# Reading an antibody interface on an Amphi-Trp domain

A single helical glutamate, ringed by hydrogen bonds from an antibody loop, is the most distinctive residue of this site on an Amphi-Trp domain-containing protein from a Gammaproteobacteria bacterium. The binder is an antibody Fv. All structures and binding effects described here are inferred by computation, not observed.

Target: MGRETTLFKSKEPKSRADVVSFLHDIANLIEQGGVKLRRGSDEIRFDLPDQLILELKLEDEEKRHKGTQHSFEVELKWYDNSAHAGPVELG

Starting design: VH: QVQLVQSGAEVKETGESLNISCKVSGNSVTSRVISWVRQMPGNGLEWMGRIGTLSSRINYRPSFQGHVTISADKSTSTAYLQWRSLKASDTAMYYCARNEFILAGYFIVTDTLDIWGQGTMVTVSS VL: EIVMTQSPLTLPVTPGAPASISCRSSQSLLKSNGGNYLDWYLQKPGQSPQLLIYLASIRASGVPDRFSGSGSGTDFTLKISRVEAEDVGVYYCMQSLSLNDFGQGTRLEIK

A model of the two together, with the target as the first chain:
Amino acid sequence: MGRETTLFKSKEPKSRADVVSFLHDIANLIEQGGVKLRRGSDEIRFDLPDQLILELKLEDEEKRHKGTQHSFEVELKWYDNSAHAGPVELG
Amino acid sequence: QVQLVQSGAEVKETGESLNISCKVSGNSVTSRVISWVRQMPGNGLEWMGRIGTLSSRINYRPSFQGHVTISADKSTSTAYLQWRSLKASDTAMYYCARNEFILAGYFIVTDTLDIWGQGTMVTVSS
Amino acid sequence: EIVMTQSPLTLPVTPGAPASISCRSSQSLLKSNGGNYLDWYLQKPGQSPQLLIYLASIRASGVPDRFSGSGSGTDFTLKISRVEAEDVGVYYCMQSLSLNDFGQGTRLEIK
Repeated sequence: MGRETTLFKSKEPKSRADVVSFLHDIANLIEQGGVKLRRGSDEIRFDLPDQLILELKLEDEEKRHKGTQHSFEVELKWYDNSAHAGPVELG
Repeated sequence: QVQLVQSGAEVKETGESLNISCKVSGNSVTSRVISWVRQMPGNGLEWMGRIGTLSSRINYRPSFQGHVTISADKSTSTAYLQWRSLKASDTAMYYCARNEFILAGYFIVTDTLDIWGQGTMVTVSS
Repeated sequence: EIVMTQSPLTLPVTPGAPASISCRSSQSLLKSNGGNYLDWYLQKPGQSPQLLIYLASIRASGVPDRFSGSGSGTDFTLKISRVEAEDVGVYYCMQSLSLNDFGQGTRLEIK
């Protein structure tokens, strides 16, 4: 329905230990609330409100010639105006 | 503009307790991780520990764990450094500083001390 | 805890001359993500410290381009291409890989 613009994207193979280390870093970014993303000359800054929508998705997808791909997705969502945010729903 | 405003200078005796504060003023959304740094007279900087004021998660430099207590009050955006029993060797300037975590590349997150308080001088006489 | 060792401890410099400060860590600050987790701070006389450089080589906002950082792993250098009177103070390196540890400081003086 809505229009989507990608502002920052990255995808790299990582060991499980590297993923753990990065998730600790993400916890620190969430703690501080104001996030600065830099890559070369590009800078994106955004603020996380105190109330967030945390979404989880676990999927299996059958890939041709590769078998089943498993994915676990963790997503944070929020709106600029909290007066328009609905109740948090699970599932 | 975020500012860190520390409590005033303290003159104390060995064995007394002390609680010094660091209040975050300005935009509170961006100032939620606070470090404490000691500078003894004529000496360099020593990182003591930090607190996430939202979560109350605390990390101490091991040499300071058990000697000081770091805490925070989320409702007032204030971090604290507390001694139960001061020693003469606690005489120092104490800074608070904001930790800023920056995503500075693909999966590179770094930590800086980007905004500092004015310092609180603590003098402990025996 | 990571031991950070600076040299020299005192650096007298003629105005306009270059300056170079060394910092060595007891373990590598190069993380598997390719980042070198070393920062530089300046404490001017009577002032609180200020950030100069992070991730070994990235200048903080407002820092003049005469300041540059380099190095990797355990050995890092801060260079000032032309020292000015306002650059007087104590320079600290700090590791940010595992919490934080400061070096002992380098006092830059005008001679």

H: and L: mark heavy- and light-chain residues, numbered sequentially along each chain; residues without a prefix are the target's. The glutamate is Glu31, held by CDR-H2. CDR-H3 runs along the strand from Lys36 to Arg39 and reaches Phe22 and Leu29 on the helix. Each trial is compared with the reference, the best design so far.

## Trial 1

Histidine goes in place of H:Tyr106 and proline in place of H:Phe107, both in CDR-H3. The tyrosine touches Phe8, Ser10 and Arg39; the phenylalanine spans Ser10, Lys11, Glu12, Lys14 and Phe22.

Computed binding goes down, and the starting design remains the reference. Histidine hydrogen-bonds to Ser10 but loses Arg39, while proline reaches only Phe22, probably being too small to cover the neighboring loop.

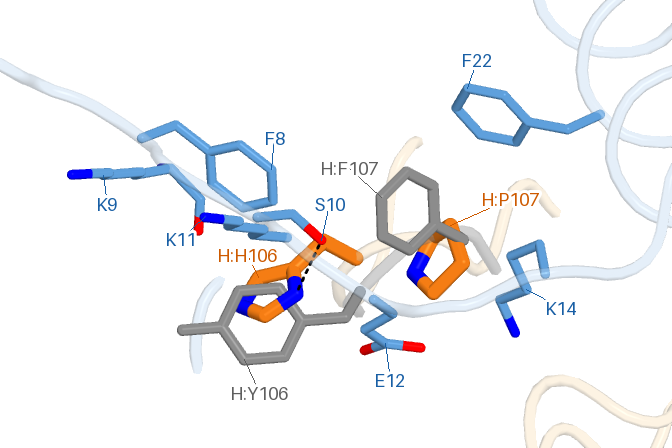
Proline at H:107 and histidine at H:106 near Phe8, Ser10 and Phe22, with old side chains gray, new ones orange and target residues blue. The close-ups each come from a single predicted structure, whose polar contacts are dashed; the text counts only contacts that most of the models share.

## Trial 2

This trial puts arginine in place of H:Val29, which rests against Gly33 and Asp47 from CDR-H1, and tyrosine in place of H:Glu100, the CDR-H3 salt-bridge partner of Lys36.

The pair is expected to enhance affinity and enters the reference. Tyrosine trades the salt bridge for contact with Gln32, and arginine only skims the surface. A positive charge near Asp47 could be favorable, but neither mutation can be credited alone.

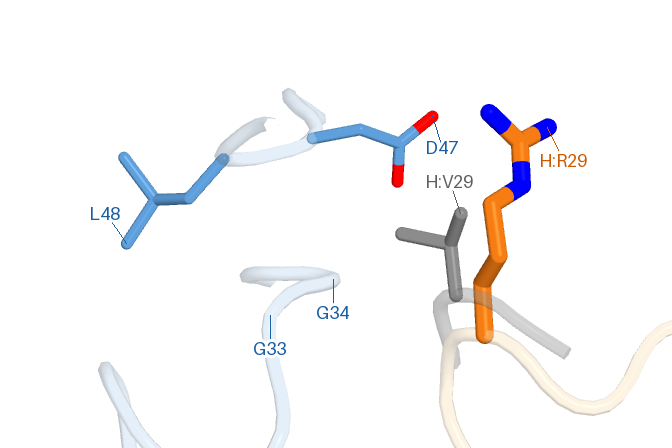
Arginine at H:29 beside Gly33, Gly34 and Asp47.

## Trial 3

Tyrosine comes in place of H:Gly52, which grazes Glu31 from CDR-H2, and threonine in place of H:Leu103. The leucine lies against Leu37, and its backbone pairs with Lys36 and Arg38.

The design is predicted to bind worse and is set aside. Tyrosine reaches Asn28 and Glu31, and threonine touches Leu29 and Lys36, but the pairing with Arg38 disappears and H:Val33 loses Glu31. The new contacts seem to disturb the surrounding fit.

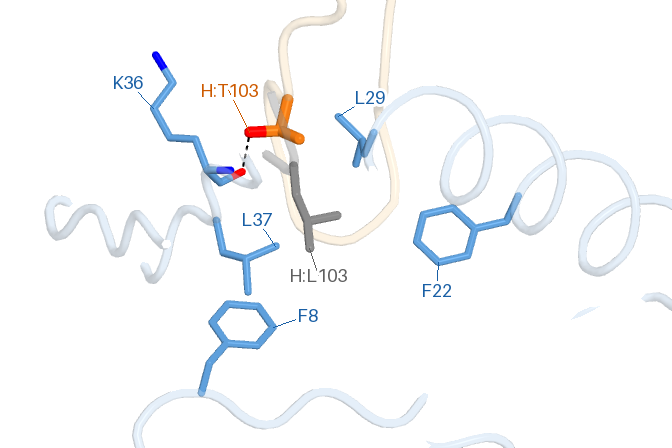
Threonine at H:103 among Leu29, Lys36 and Leu37.

## Trial 4

Here leucine stands in place of H:Phe101, which covers Asn28, Leu29 and Gln32, and histidine in place of H:Tyr106, which leans on Arg39.

Computed binding falls sharply, so neither is kept. Leucine retains the same partners and histidine turns to Glu12, yet H:Thr53 and H:Leu54 lose their backbone hydrogen bonds to Glu31. The aromatic ring at H:101 may help seat the helix against CDR-H2.

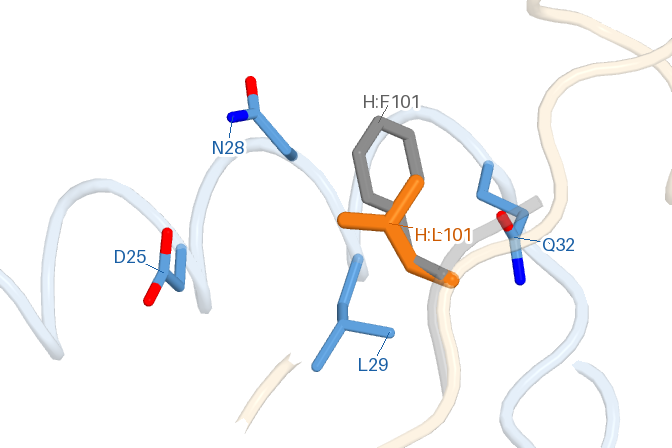
Leucine at H:101 against Asn28, Leu29 and Gln32.

## Trial 5

Asparagine appears in place of both H:Arg29, loosely near Gly33 and Asp47, and H:Leu54, which meets Glu31 through side chain and backbone.

These mutations are expected to hurt and are dropped. H:Asn29 gains a backbone hydrogen bond with Gly34, but H:Asn54 and H:Thr53 both let go of Glu31, plausibly the greater cost.

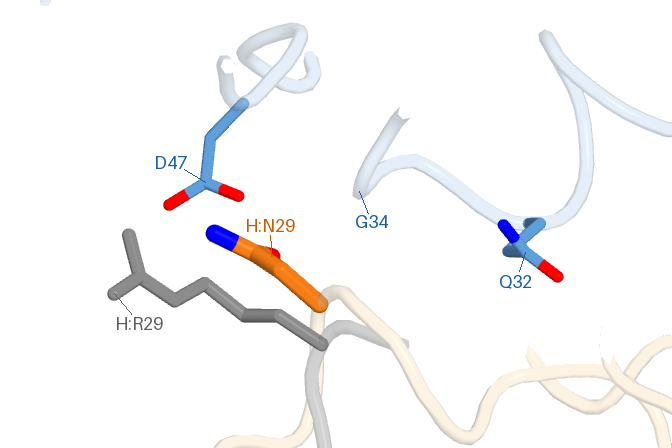
Asparagine at H:29 near Gln32, Gly34 and Asp47.

## Trial 6

The mutations are tryptophan in place of H:Arg57, which brushes Ala27 and Asn28, and leucine in place of H:Phe107, which bridges the Ser10 loop and Phe22.

Predicted binding is far worse, leaving the reference unchanged. Tryptophan settles on Ala27, leucine keeps only Phe22, and H:Gly105 loses its backbone bond with Arg38. Hydrophobicity alone apparently cannot replace the broad ring at H:107.

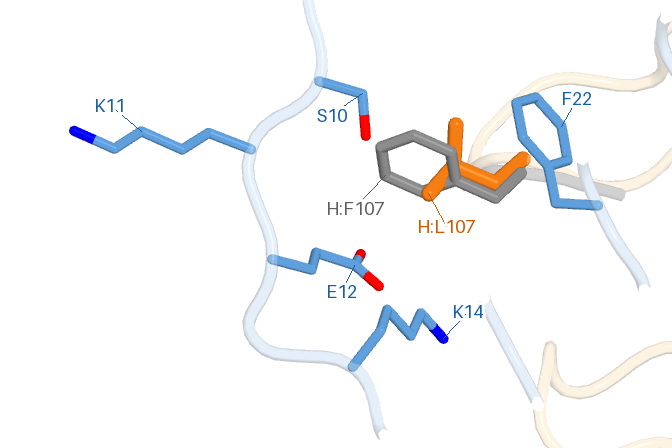
Leucine at H:107 with Ser10, Glu12, Lys14 and Phe22.

## Trial 7

Aspartate goes in place of H:Arg32, which touches Gln32 and forms a salt bridge with Asp50, and serine in place of H:Gly52, next to Glu31.

The pair is expected to reduce affinity greatly and is discarded. Aspartate finds no lasting partner, as might be expected of an acid facing acids. Serine hydrogen-bonds to Glu31, but H:Val33, H:Thr53 and H:Leu54 lose their hold on it.

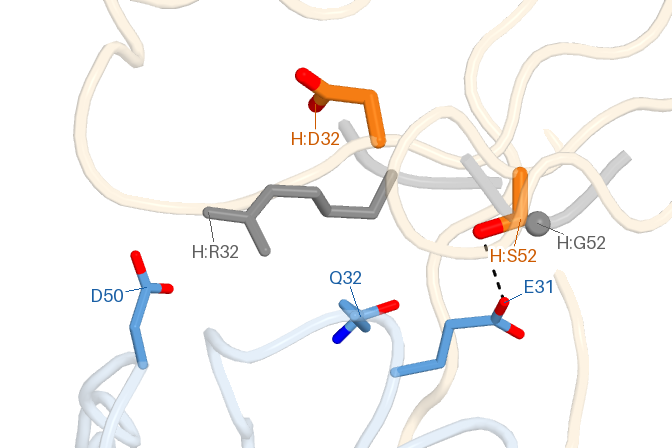
Aspartate at H:32 and serine at H:52 near Glu31, Gln32 and Asp50.

## Trial 8

This trial uses alanine in place of H:Gly52, beside Glu31, and aspartate in place of H:Leu103, which lies along Lys36, Leu37 and Arg38.

Computed binding goes down steeply, and the reference stands. Alanine touches Glu31, while H:Val33 again loses it. Aspartate gives up the backbone pairing, probably because a charge is poorly suited to the nonpolar surface around Leu37.

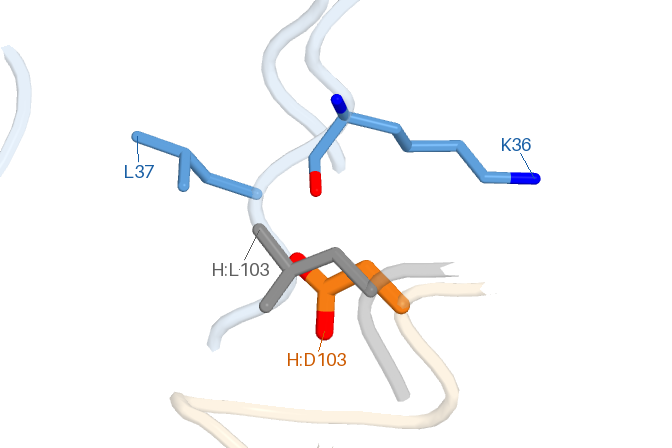
Aspartate at H:103 by Lys36 and Leu37, with the old binder laid onto the new pose.

## Trial 9

Glutamate comes in place of H:Gly105, whose backbone bonds with Arg38, and asparagine in place of H:Tyr106, which rests on Arg39.

This design is predicted to bind better and becomes the reference. Glutamate lies against Arg39, though the Arg38 bond is lost; asparagine hydrogen-bonds to Lys14, and H:Leu103 gains Leu29. An acid plausibly suits this basic stretch, even without a salt bridge.

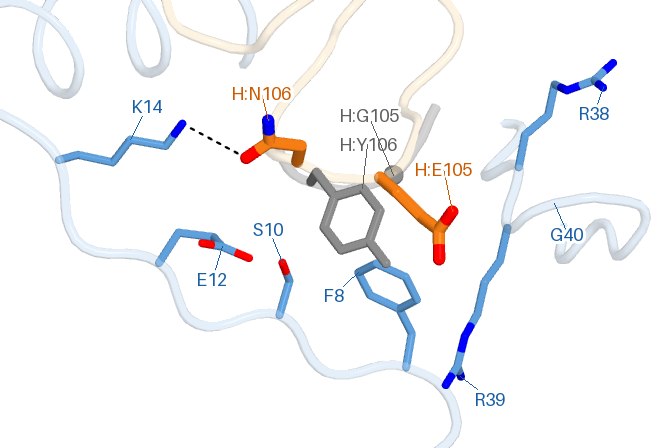
Glutamate at H:105 and asparagine at H:106 near Lys14, Arg38 and Arg39.

## Trial 10

Histidine stands in place of H:Arg29, at the fringe of Gln32 to Gly34, and proline in place of H:Val109, which contacts Phe22, Asp25 and Leu29.

The mutations are expected to hurt badly and are not kept. Histidine remains peripheral. Proline loses Leu29, as does H:Leu103, and H:Asn106 releases Lys14. Despite gains at Asp47 and Arg45 by other residues, proline's rigid backbone may unsettle CDR-H3.

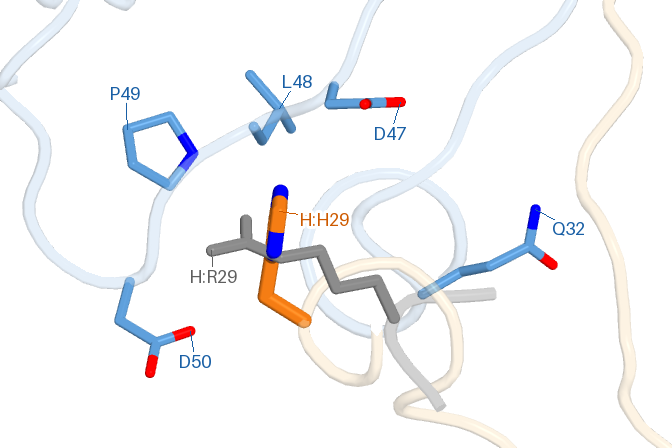
Histidine at H:29 near Gln32, Asp47 and Asp50.

## Trial 11

Glycine goes in place of both H:Ser55, which hydrogen-bonds to Glu31 through side chain and backbone, and H:Arg57, which has no persistent partner.

A large drop in computed binding rules out the pair. H:Gly55 keeps only the backbone bond, although H:Ser56 now bonds to Glu31. Losing the hydroxyl and making the loop more flexible could both contribute.

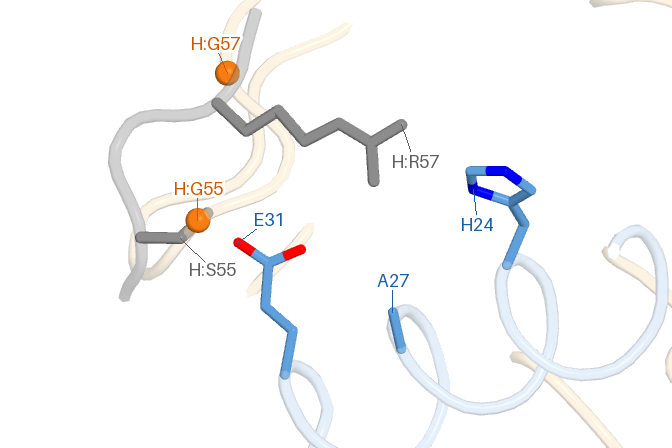
Glycines at H:55 and H:57 with His24, Ala27 and Glu31.

## Trial 12

The mutations are leucine in place of H:Gly52, bordering Glu31, and proline in place of H:Phe107, which covers Ser10, Glu12, Lys14 and Phe22.

The design is predicted to bind much worse and is dropped. Proline again retains only Phe22. Leucine meets Glu31 while H:Val33 loses it, as with every side chain tried at H:52, suggesting there is little room there.

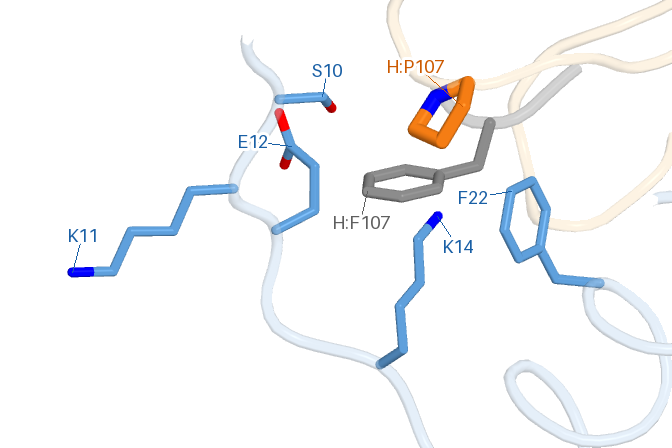
Proline at H:107 facing Phe22 and the loop from Ser10 to Lys14.

## Trial 13

Glycine comes in place of H:Asn106, which hydrogen-bonds to Lys14, and aspartate in place of L:Tyr54, a framework residue now only grazing Arg38.

Computed binding goes up, and both join the reference. Aspartate forms a salt bridge with Arg38. Glycine makes little contact, but H:Glu105 gains Phe8 and a backbone bond with Arg38, and H:Phe107 gains Lys11. Charge pairing and a more accommodating loop may each help.

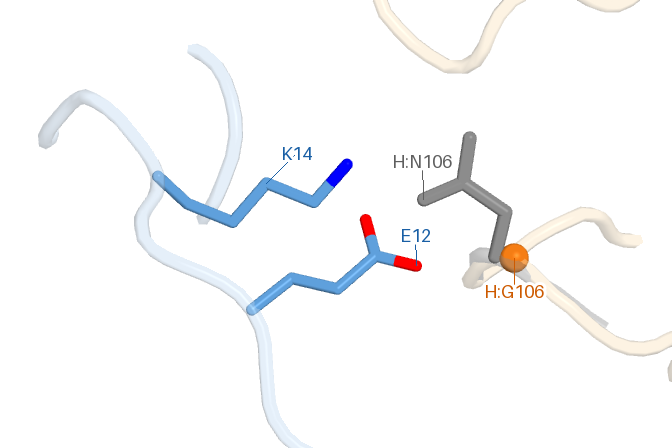
Glycine at H:106 near Glu12 and Lys14.

## Trial 14

Tyrosine goes in place of H:Ser55, a hydrogen-bond partner of Glu31, and glycine in place of L:Ser32, which bonds to Asp18 from CDR-L1.

The pair is expected to reduce affinity and is left out. Both serines' hydrogen bonds vanish, along with those from H:Thr53 and H:Leu54 to Glu31. Tyrosine still touches the glutamate but seems too bulky for the loop to close around it.

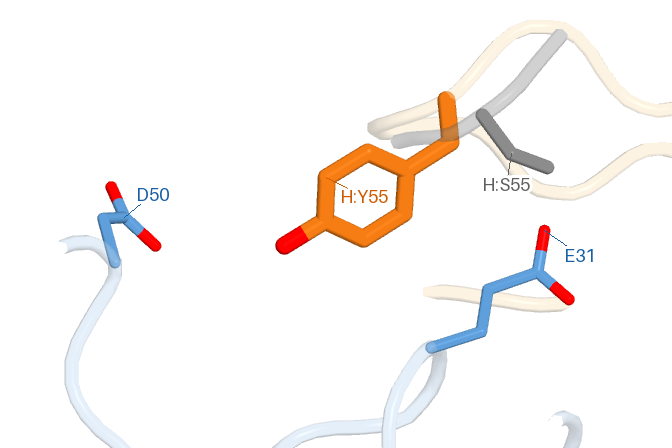
Tyrosine at H:55 near Glu31 and Asp50.

## Trial 15

This trial puts tryptophan in place of H:Tyr100, against Gln32 and Lys36, and leucine in place of H:Ile102, against Lys36 and Arg38.

Predicted binding is worse, so the reference holds. Both residues keep their predecessors' partners, and the contacts do not explain the decline.

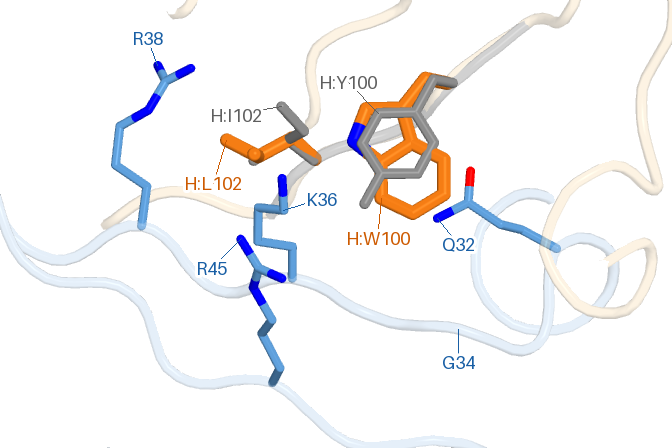
Tryptophan at H:100 and leucine at H:102 near Gln32, Lys36 and Arg38.

## Trial 16

Tyrosine stands in place of H:Glu105, which contacts Phe8, Arg38 and Arg39, and glutamine in place of H:Phe107, which spans the Ser10 loop and Phe22.

Computed binding goes down, and neither is retained. Tyrosine loses the Arg38 backbone bond and only skirts Arg39. Glutamine hydrogen-bonds to Ser10 but gives up Lys11 and Lys14, probably a poor exchange for the ring's coverage.

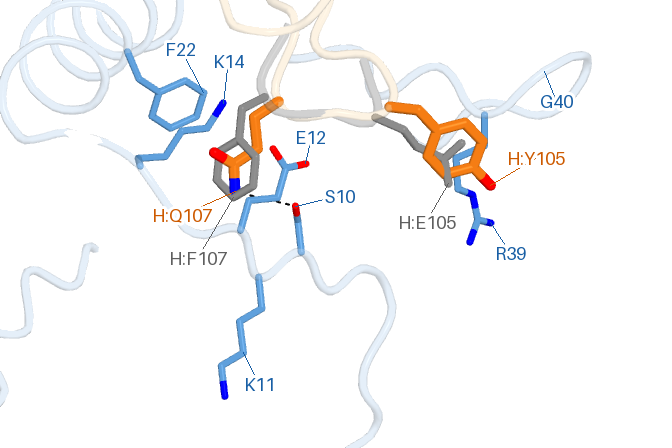
Glutamine at H:107 and tyrosine at H:105 with Ser10, Phe22 and Arg39.

## Trial 17

Glutamine comes in place of H:Ser55, bonded to Glu31, and tyrosine in place of H:Phe101, over Asn28, Leu29 and Gln32.

The mutations are expected to hurt and are set aside. Tyrosine preserves the ring's contacts, but H:Gln55 and H:Thr53 make no hydrogen bond to Glu31. A new salt bridge from H:Arg57 to Glu31 apparently does not make up for that.

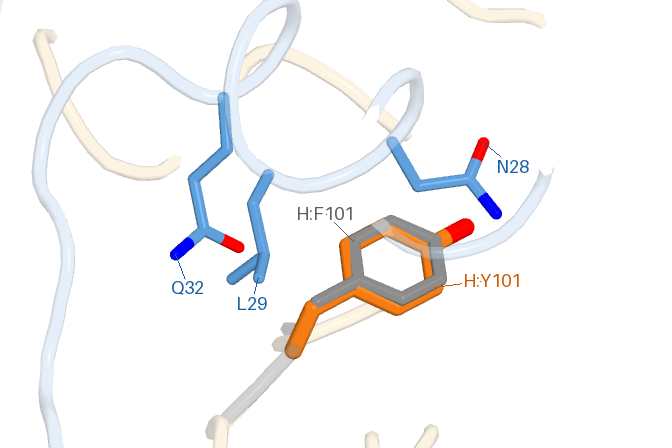
Tyrosine at H:101 against Asn28, Leu29 and Gln32.

## Trial 18

Glutamate returns in place of H:Tyr100, which touches Gln32 and Lys36, and valine goes in place of L:Ser96, a CDR-L3 residue without steady target contact.

Computed binding is essentially unchanged, and the reference stays. Glutamate loses Gln32 but restores the Lys36 salt bridge, while valine remains unengaged. The two ways of meeting Lys36 seem roughly equivalent.

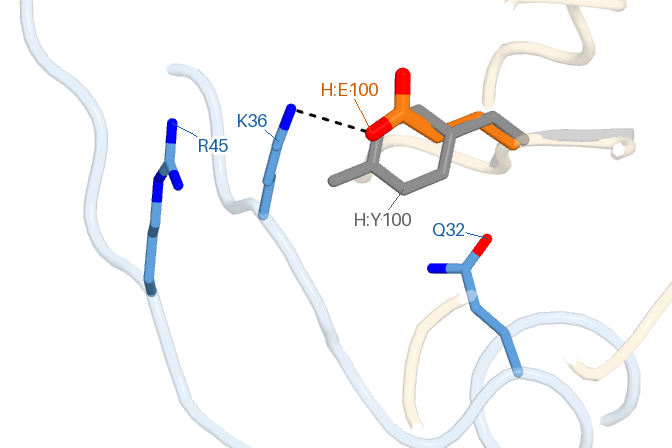
Glutamate at H:100 near Gln32, Lys36 and Arg45.

## The resulting design

The best design comes from trial 13 and carries H:Arg29, H:Tyr100, H:Glu105, H:Gly106 and L:Asp54. It is predicted to bind far better than the start, with a confidently modelled interface.

Final design: VH: QVQLVQSGAEVKETGESLNISCKVSGNSRTSRVISWVRQMPGNGLEWMGRIGTLSSRINYRPSFQGHVTISADKSTSTAYLQWRSLKASDTAMYYCARNYFILAEGFIVTDTLDIWGQGTMVTVSS VL: EIVMTQSPLTLPVTPGAPASISCRSSQSLLKSNGGNYLDWYLQKPGQSPQLLIDLASIRASGVPDRFSGSGSGTDFTLKISRVEAEDVGVYYCMQSLSLNDFGQGTRLEIK

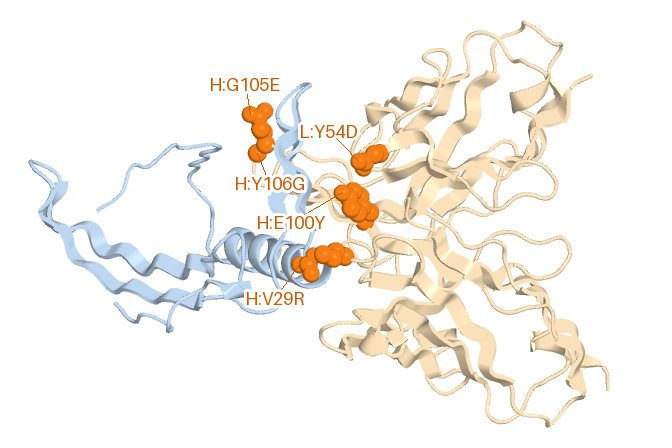
The whole final complex, target pale blue and binder pale orange, with side chains that differ from the start as orange spheres.

## What this target wants

Since mutations came in pairs, preferences at single positions are inferences. The predictions favor a compact CDR-H2 around Glu31, with glycine at H:52, serine at H:55, and the backbone bonds of H:Thr53 and H:Leu54 intact. Nearby, H:Arg32 supplies a positive partner for Asp50.

In CDR-H3, they favor phenylalanine at H:101 and H:107, and aliphatic side chains at H:102, H:103 and H:109, with H:Leu103 pairing its backbone to the target strand. Acids at H:105 and L:54 suit Arg39 and Arg38. H:106 can do without a side chain, and H:100 accepts tyrosine or glutamate. L:Lys31 and L:Ser32 provide polar partners for Asp25 and Asp18.

The predictions argue against crowding Glu31, placing acids at H:32 or H:103, putting proline at H:107 or H:109, and giving up broad aromatic contact for an isolated hydrogen bond.